Designing a minibinder for a Pseudomonas VanZ-like protein

Let us begin with a tryptophan. It sits in a loop at one end of a largely helical, largely nonpolar site, and it has the broadest ring system a side chain can offer. It belongs to our target, a VanZ-like domain-containing protein from Pseudomonas.

Here is the target sequence: MDPSTLQSLKLGIISATGLSRDALHIYVGLGLLIATSCITRKSLGSLSSWLVVLAGASLIELFDLMDDKASLGYWRWGASLHDIVNTLFWPTVLVVAYRFRLIKF

And here is the starting binder, 70 residues arranged as two helices joined by a loop: PELEEAKARFYTAVRRLITTIITIIYILIESDDEEEDEELEVLLFSTTFSNIKELVAAPIDYQDVLEANQ

A model of the two together, with the target as the first chain:
């Protein structure tokens, strides 16, 4: 997928939903975790499902970094780290909570 | 020749990460265990992190080669 295609899709989603970019990354992280767990029939606390979320988030942000370099002339590592943190925060919380038996599912 | 090598490294890194995602999903679907083998988890973590490192490194190298050839 071309970086411009991914950015167009992201802008379309933002426009249609009225959500902030930060909110969309949070939803993507949870959505990926839930989708992976549903497809594989594993718990939301599965570490391997979390790993899929990490890999997917990394791939998505790579295209953002490339688009930033192409348009701005430098790598916006801070913005991408921020987006990865937004994507992974709640999946990580769920995996940790499940592993420490703070929640059951 | 240098540019083509950097481009190939980048596409290989993307392909490897996508392949890793598909492989993890396939392994999870085929597993009926309630919990994954710890050795398998270590392997999956190691492989995924290695592929992510390459995914970060390859685009930087590609852009450096592009800029050097301008």
């Amino acid at each position: 997928m071309d970086p411009s295609t991914l950015q167009s899709l992201k802008l379309g989603i933002i426009s249609a939903t009225g959500l902030s970019r930060d909110a969309l990354h949070i939803y993507v992280g949870l959505g990926l975790l839930i989708a992976t767990s549903c497809i594989t029939r594993k718990s939301l606390g599965s570490l391997s499902s979390w790993l899929v979320v990490l890999a997917g988030a990394s791939l998505i942000e790579l295209f953002d970094l490339m688009d930033d370099k192409a348009s701005l002339g430098y790598w916006r590592w801070g913005a991408s780290l921020h987006d990865i943190v937004n994507t992974l925060f709640w999946p990580t919380v769920l995996v940790v909570a499940y592993r420490f038996r703070l929640i059951k599912f | 020749p240098e540019l083509e090598e950097a481009k190939a490294r980048f596409y290989t890194a993307v392909r490897r990460l996508i392949t890793t995602i598909i492989t993890i999903i396939y392994i999870l679907i085929e597993s009926d265990d309630e919990e994954e083998d710890e050795e398998l988890e270590v392997l999956l973590f190691s492989t995924t992190f290695s592929n992510i490192k390459e995914l970060v490194a390859a685009p930087i190298d590609y852009q450096d080669v592009l800029e050097a050839n301008q």

Every structure and binding effect we discuss is a model's prediction, and none is an experimental result. We compare each variant with the parent sequence, meaning the best design up to that point. For now that is the starting binder, which the model cannot place on the target with confidence.

Our first variant, L55E, comes out behind in the prediction. It replaces a nonpolar leucine in the binder's second helix with a negatively charged glutamate. Neither version has a reliable position on the target, so we have no contacts to explain the result, and we keep the starting sequence.

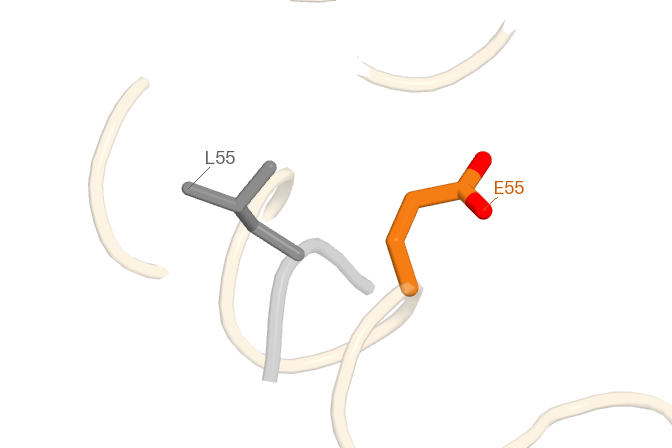
L55E, with the old binder laid onto the new pose, the old side chain gray and the new one orange; target residues are blue in close-ups, but none is near enough to draw here. Only one of the repeated predictions is pictured each time, with dashes for its possible hydrogen bonds; the discussion ignores those that don't recur across predictions.

The pair I21V/E36Y is predicted to be damaging. It shortens a side chain in the binder's first helix and trades an acid in its loop for an aromatic ring. The placement is still uncertain, and we cannot say which substitution is responsible. Neither is kept.

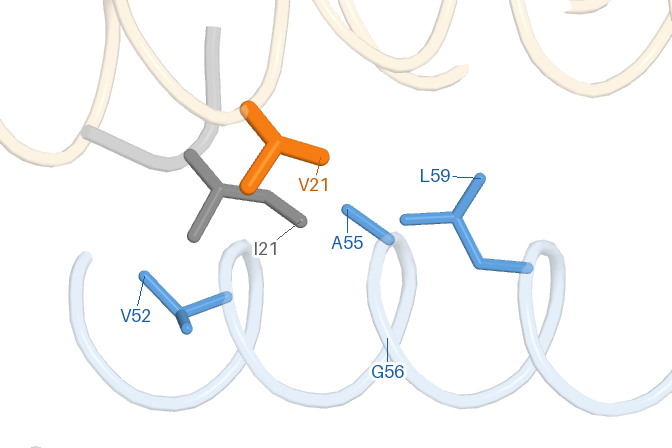
I21V, shown with target residues V52, A55, G56 and L59.

F45L also falls behind in the prediction. Here an aromatic ring on the binder's second helix gives way to a smaller, branched side chain. Again there is no dependable interface to interpret, and the phenylalanine stays.

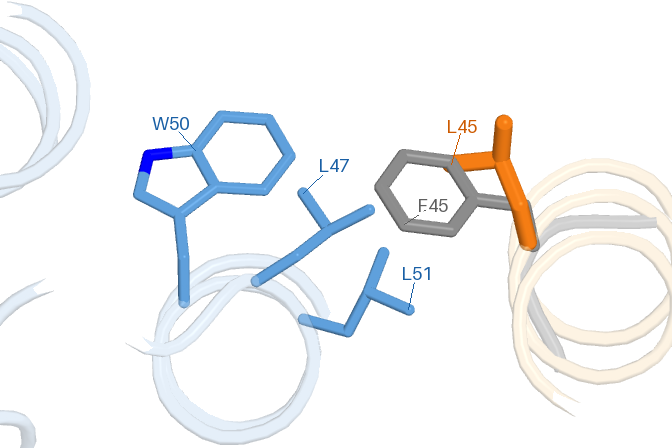
F45L, shown with target residues L47, W50 and L51.

Now take L17V, which comes out far ahead in the prediction. The binder gains a well-defined position, with V17 on its first helix resting against target A55 and L59. A compact nonpolar side chain is a reasonable partner for those two. But leucine is nonpolar too, and without a trustworthy earlier structure, the contacts do not tell us why removing one carbon has so large an effect. This variant becomes the parent sequence.

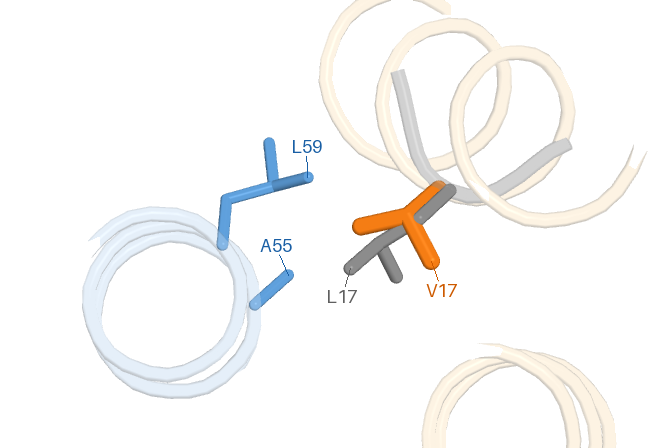
L17V, shown with target residues A55 and L59.

I52V, in the second helix, is predicted to be damaging. The binder's isoleucine lies against target L54 and S58, whereas valine reaches only S58. Farther away, binder E34 loses its hydrogen bond and packing with target S43, and binder F45 parts from target W50. The extra carbon of isoleucine may help seat this helix, so that removing it is felt along the interface. We retain I52.

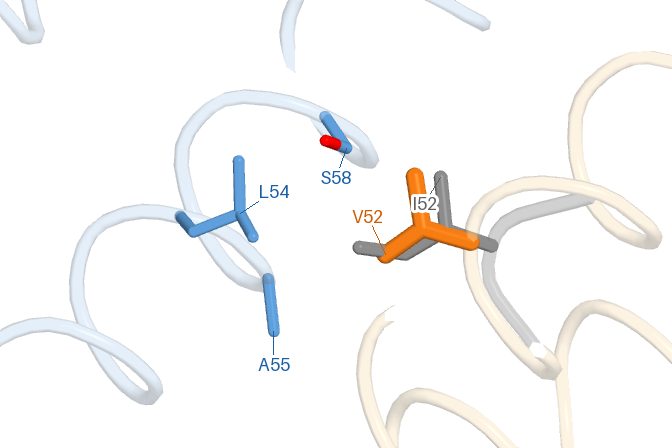
I52V, shown with target residues L54, A55 and S58.

With E67T, the design comes out far behind in the prediction. Binder E67, near the end of the second helix, forms a salt bridge with target K69. Threonine is shorter and uncharged, and finds no lasting contact with the target. The likely lesson is that this charge pair secures one end of a mostly nonpolar interface. The glutamate stays.

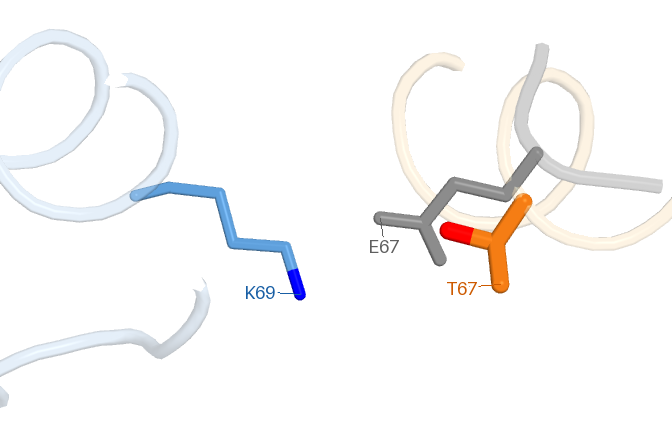
E67T, shown with target residue K69.

P59M is predicted to be advantageous. Proline at this position in the binder's second helix touches target L62 and M66. Methionine keeps both and extends to L65, W77 and W75, the loop tryptophan we began with. Its long, flexible, sulfur-containing side chain seems well suited to fitting among aliphatic groups and aromatic rings, and removing a proline may also help the helix.

The surroundings adjust as well. Binder F10 gains contact with target L62, while binder L55 lets go of target S58 and L59, and binder I60 of target W75. P59M joins L17V in the parent sequence.

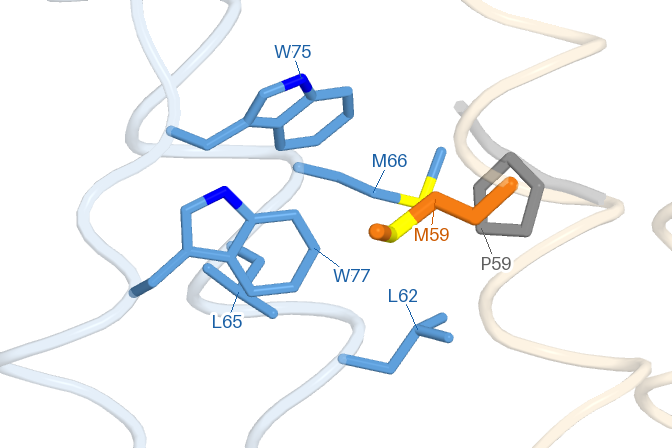
P59M, shown with target residues L62, L65, M66, W75 and W77.

The double substitution M59P/D61N is predicted to be severely damaging. Back as proline, binder position 59 holds target L62 and M66 but gives up L65 and both tryptophans. Binder L55 recovers target S58 and L59, evidently without making up the difference. Binder position 61 has no persistent target contact as either aspartate or asparagine. The direction agrees with what we just saw for methionine, but this loss is larger than that gain, so D61N may contribute too. The parent sequence is unchanged.

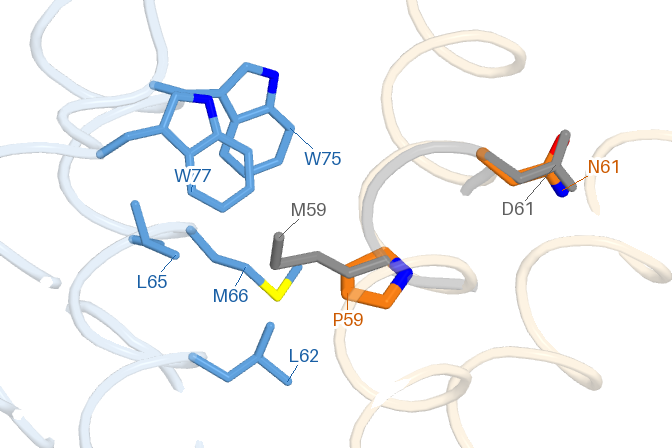
M59P/D61N, shown with target residues L62, L65, M66, W75 and W77.

Next, L28A/Q63M comes out ahead in the prediction. On the binder's first helix, alanine at 28 keeps leucine's contacts with target T40 and K42 but no longer reaches S48. On the second helix, methionine at 63 keeps glutamine's contacts with target K69 and W75 and adds M66 and A70. Binder I21 also picks up target V52, and binder E41 picks up target L47.

A methionine plausibly suits that nonpolar patch better than a polar amide does, and a smaller residue at 28 might let the first helix settle differently. Because the substitutions arrive together, we cannot divide the credit. Both enter the parent sequence.

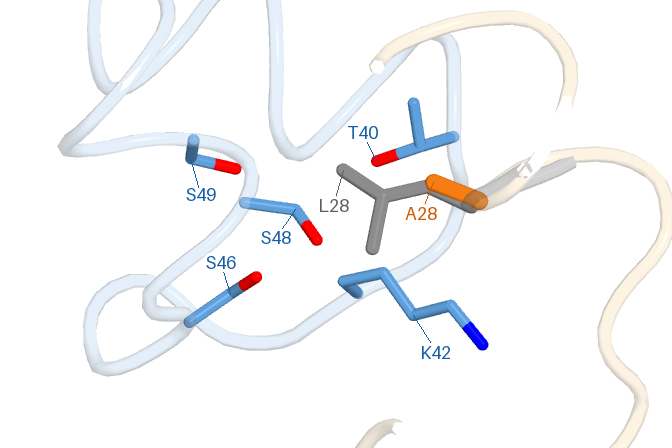
L28A, shown with target residues T40, K42, S46, S48 and S49.

I29R is predicted to be tolerated, with essentially no change. Isoleucine, at the end of the binder's first helix, leans on target T40. Arginine instead makes a hydrogen bond to the backbone of target I39, while bringing its positive charge near target R41. Binder E34 also gains contact with target Y98. The new interactions may simply be offset by repulsion and lost packing. We stay with I29.

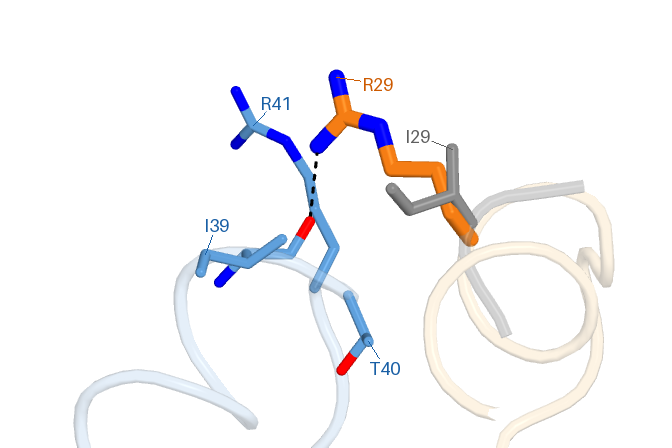
I29R, shown with target residues I39, T40 and R41.

The prediction puts L55Y behind the parent sequence. Binder L55 touches target L62, and tyrosine keeps that contact while both resting against target L59 and hydrogen bonding to its backbone. Meanwhile target L62 gains binder V56 as a partner and loses binder F10. Notice that the substituted residue makes more contacts and the design still does worse. Perhaps the bulky ring disturbs its neighbours, or its hydroxyl is costly to bury, but the contacts do not settle the matter. Leucine remains.

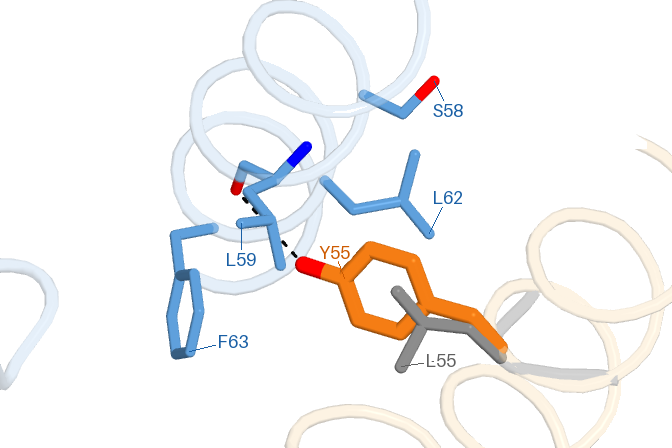
L55Y, shown with target residues S58, L59, L62 and F63.

I29R/D32G comes out about level in the prediction. Binder R29 again exchanges packing on target T40 for a hydrogen bond to the I39 backbone, close to the like charge of target R41. In the binder's loop, D32 only grazes target K42, whereas glycine bonds to it through its backbone. Binder E36 gains a hydrogen bond to target S48, but the bonds from binder S31 to target K42 and from binder E34 to target S43 disappear. The loop appears to trade one set of polar contacts for another of similar worth, and we carry neither substitution forward.

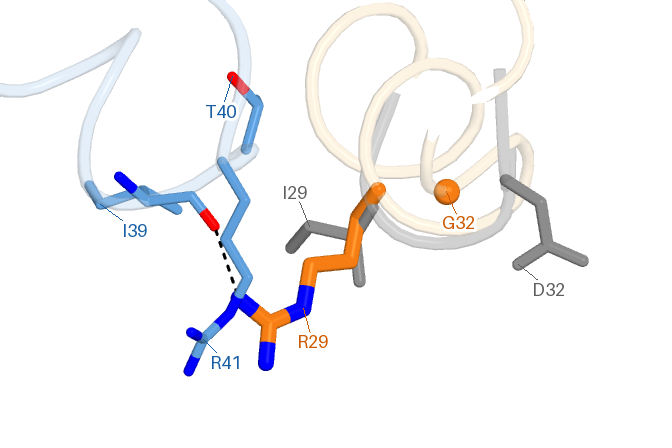
I29R/D32G, shown with target residues I39, T40 and R41.

D33P, also in the binder's loop, is predicted to be tolerated, without a gain. The backbone of D33 forms a hydrogen bond with target K42, while proline merely brushes target R41 and K42. Binder S31 and E34 again lose their bonds to target K42 and S43, respectively. That these can go at no clear cost suggests they contribute little, perhaps because water competes for the same groups. The parent sequence keeps D33.

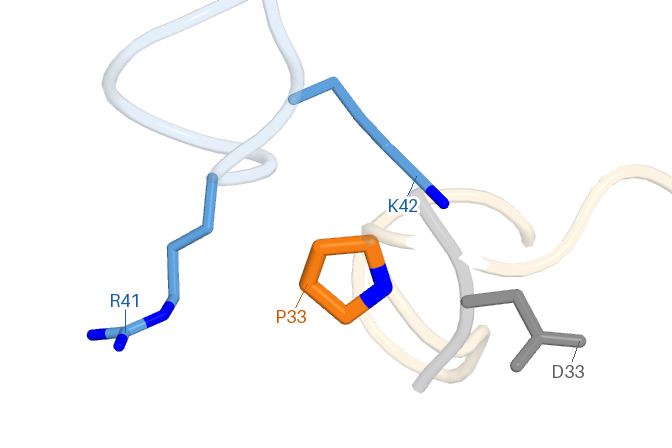
D33P, shown with target residues R41 and K42.

For I29T, the prediction is about even with the parent sequence. Where the binder's isoleucine sits against target T40, the smaller, polar threonine makes only glancing contact with I39 and T40. Binder E34 gains contact with target Y98. With nonpolar, charged and small polar residues all faring alike, binder position 29 looks permissive. We leave it as isoleucine.

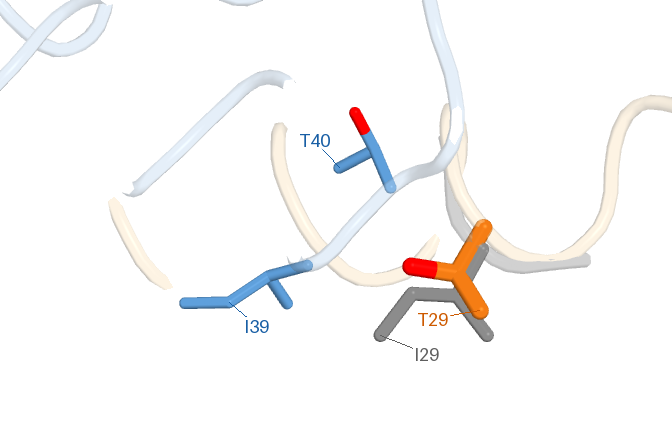
I29T, shown with target residues I39 and T40.

The reversal V17L is predicted to be tolerated, leaving the design about where it stands. In the current parent sequence, binder V17 touches only target L59, and leucine touches both A55 and L59. Recall how much the opposite substitution helps in the starting binder. Leucine can evidently fit here, and one reading is that the substitutions adopted since then hold the binder well enough for this choice to matter little. The worth of a substitution can depend on the sequence around it. Valine is retained.

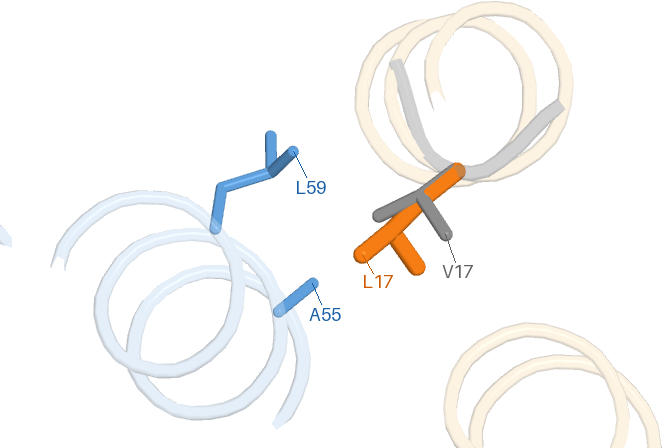
V17L, shown with target residues A55 and L59.

V17L/V42A likewise comes out level in the prediction. Binder L17 again adds target A55 to the contact with L59. Position 42, on the binder's second helix, makes no sustained contact with the target as valine or as alanine, which probably explains why trimming it adds no visible effect. Neither substitution is adopted.

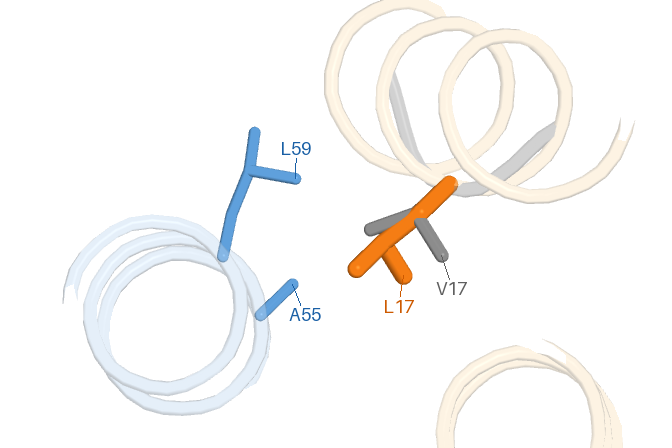
V17L in the V17L/V42A variant, shown with target residues A55 and L59.

That leaves L17V/L28A/P59M/Q63M as the best design overall. It comes out far ahead of the starting binder in the prediction, and its interface is modelled with confidence.

Here is its sequence: PELEEAKARFYTAVRRVITTIITIIYIAIESDDEEEDEELEVLLFSTTFSNIKELVAAMIDYMDVLEANQ

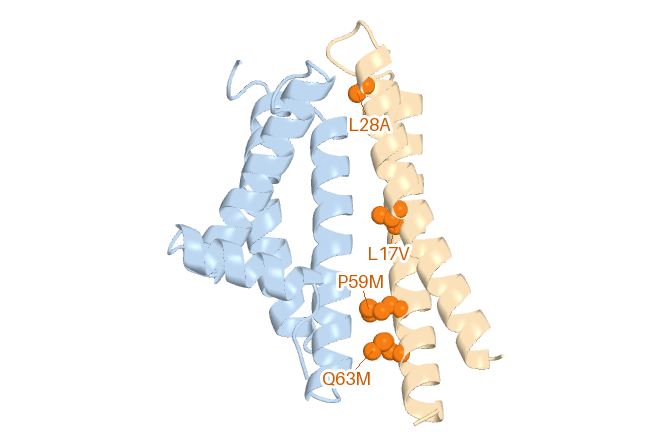
The whole final complex, with the target pale blue, the binder pale orange and the side chains that differ from the start as orange spheres.

So what does this target want from a binder? The predictions favor a long nonpolar face spread across both helices. On the first, binder F10 meets target L62, F63 and M66, while binder V17, I21, I24 and I25 cover the target's stretch from S48 to L59. On the second, binder F45, T48, F49, I52 and L55 follow the target from W50 to L62. Isoleucine is preferred to valine at 52, and leucine to glutamate or tyrosine at 55. At binder position 17, valine helps greatly in the starting sequence, though leucine does as well in the improved one.

Near the target's tryptophans, the predictions favor a long, flexible nonpolar side chain at binder position 59, where methionine reaches both W75 and W77. They also favor methionine at 63 together with alanine at 28, a combination tested only as a pair. Binder position 67 should keep a glutamate within reach of target K69. Another modelled salt bridge joins binder E41 to target R99, although no variant tests it.

Binder positions 29, 32, 33 and 42 accept the substitutions tried without offering a gain. The moves to avoid, as far as the predictions go, are shortening the side chain at 52, putting an acid or a bulky polar ring at 55, returning proline to 59, and giving up the salt bridge at 67.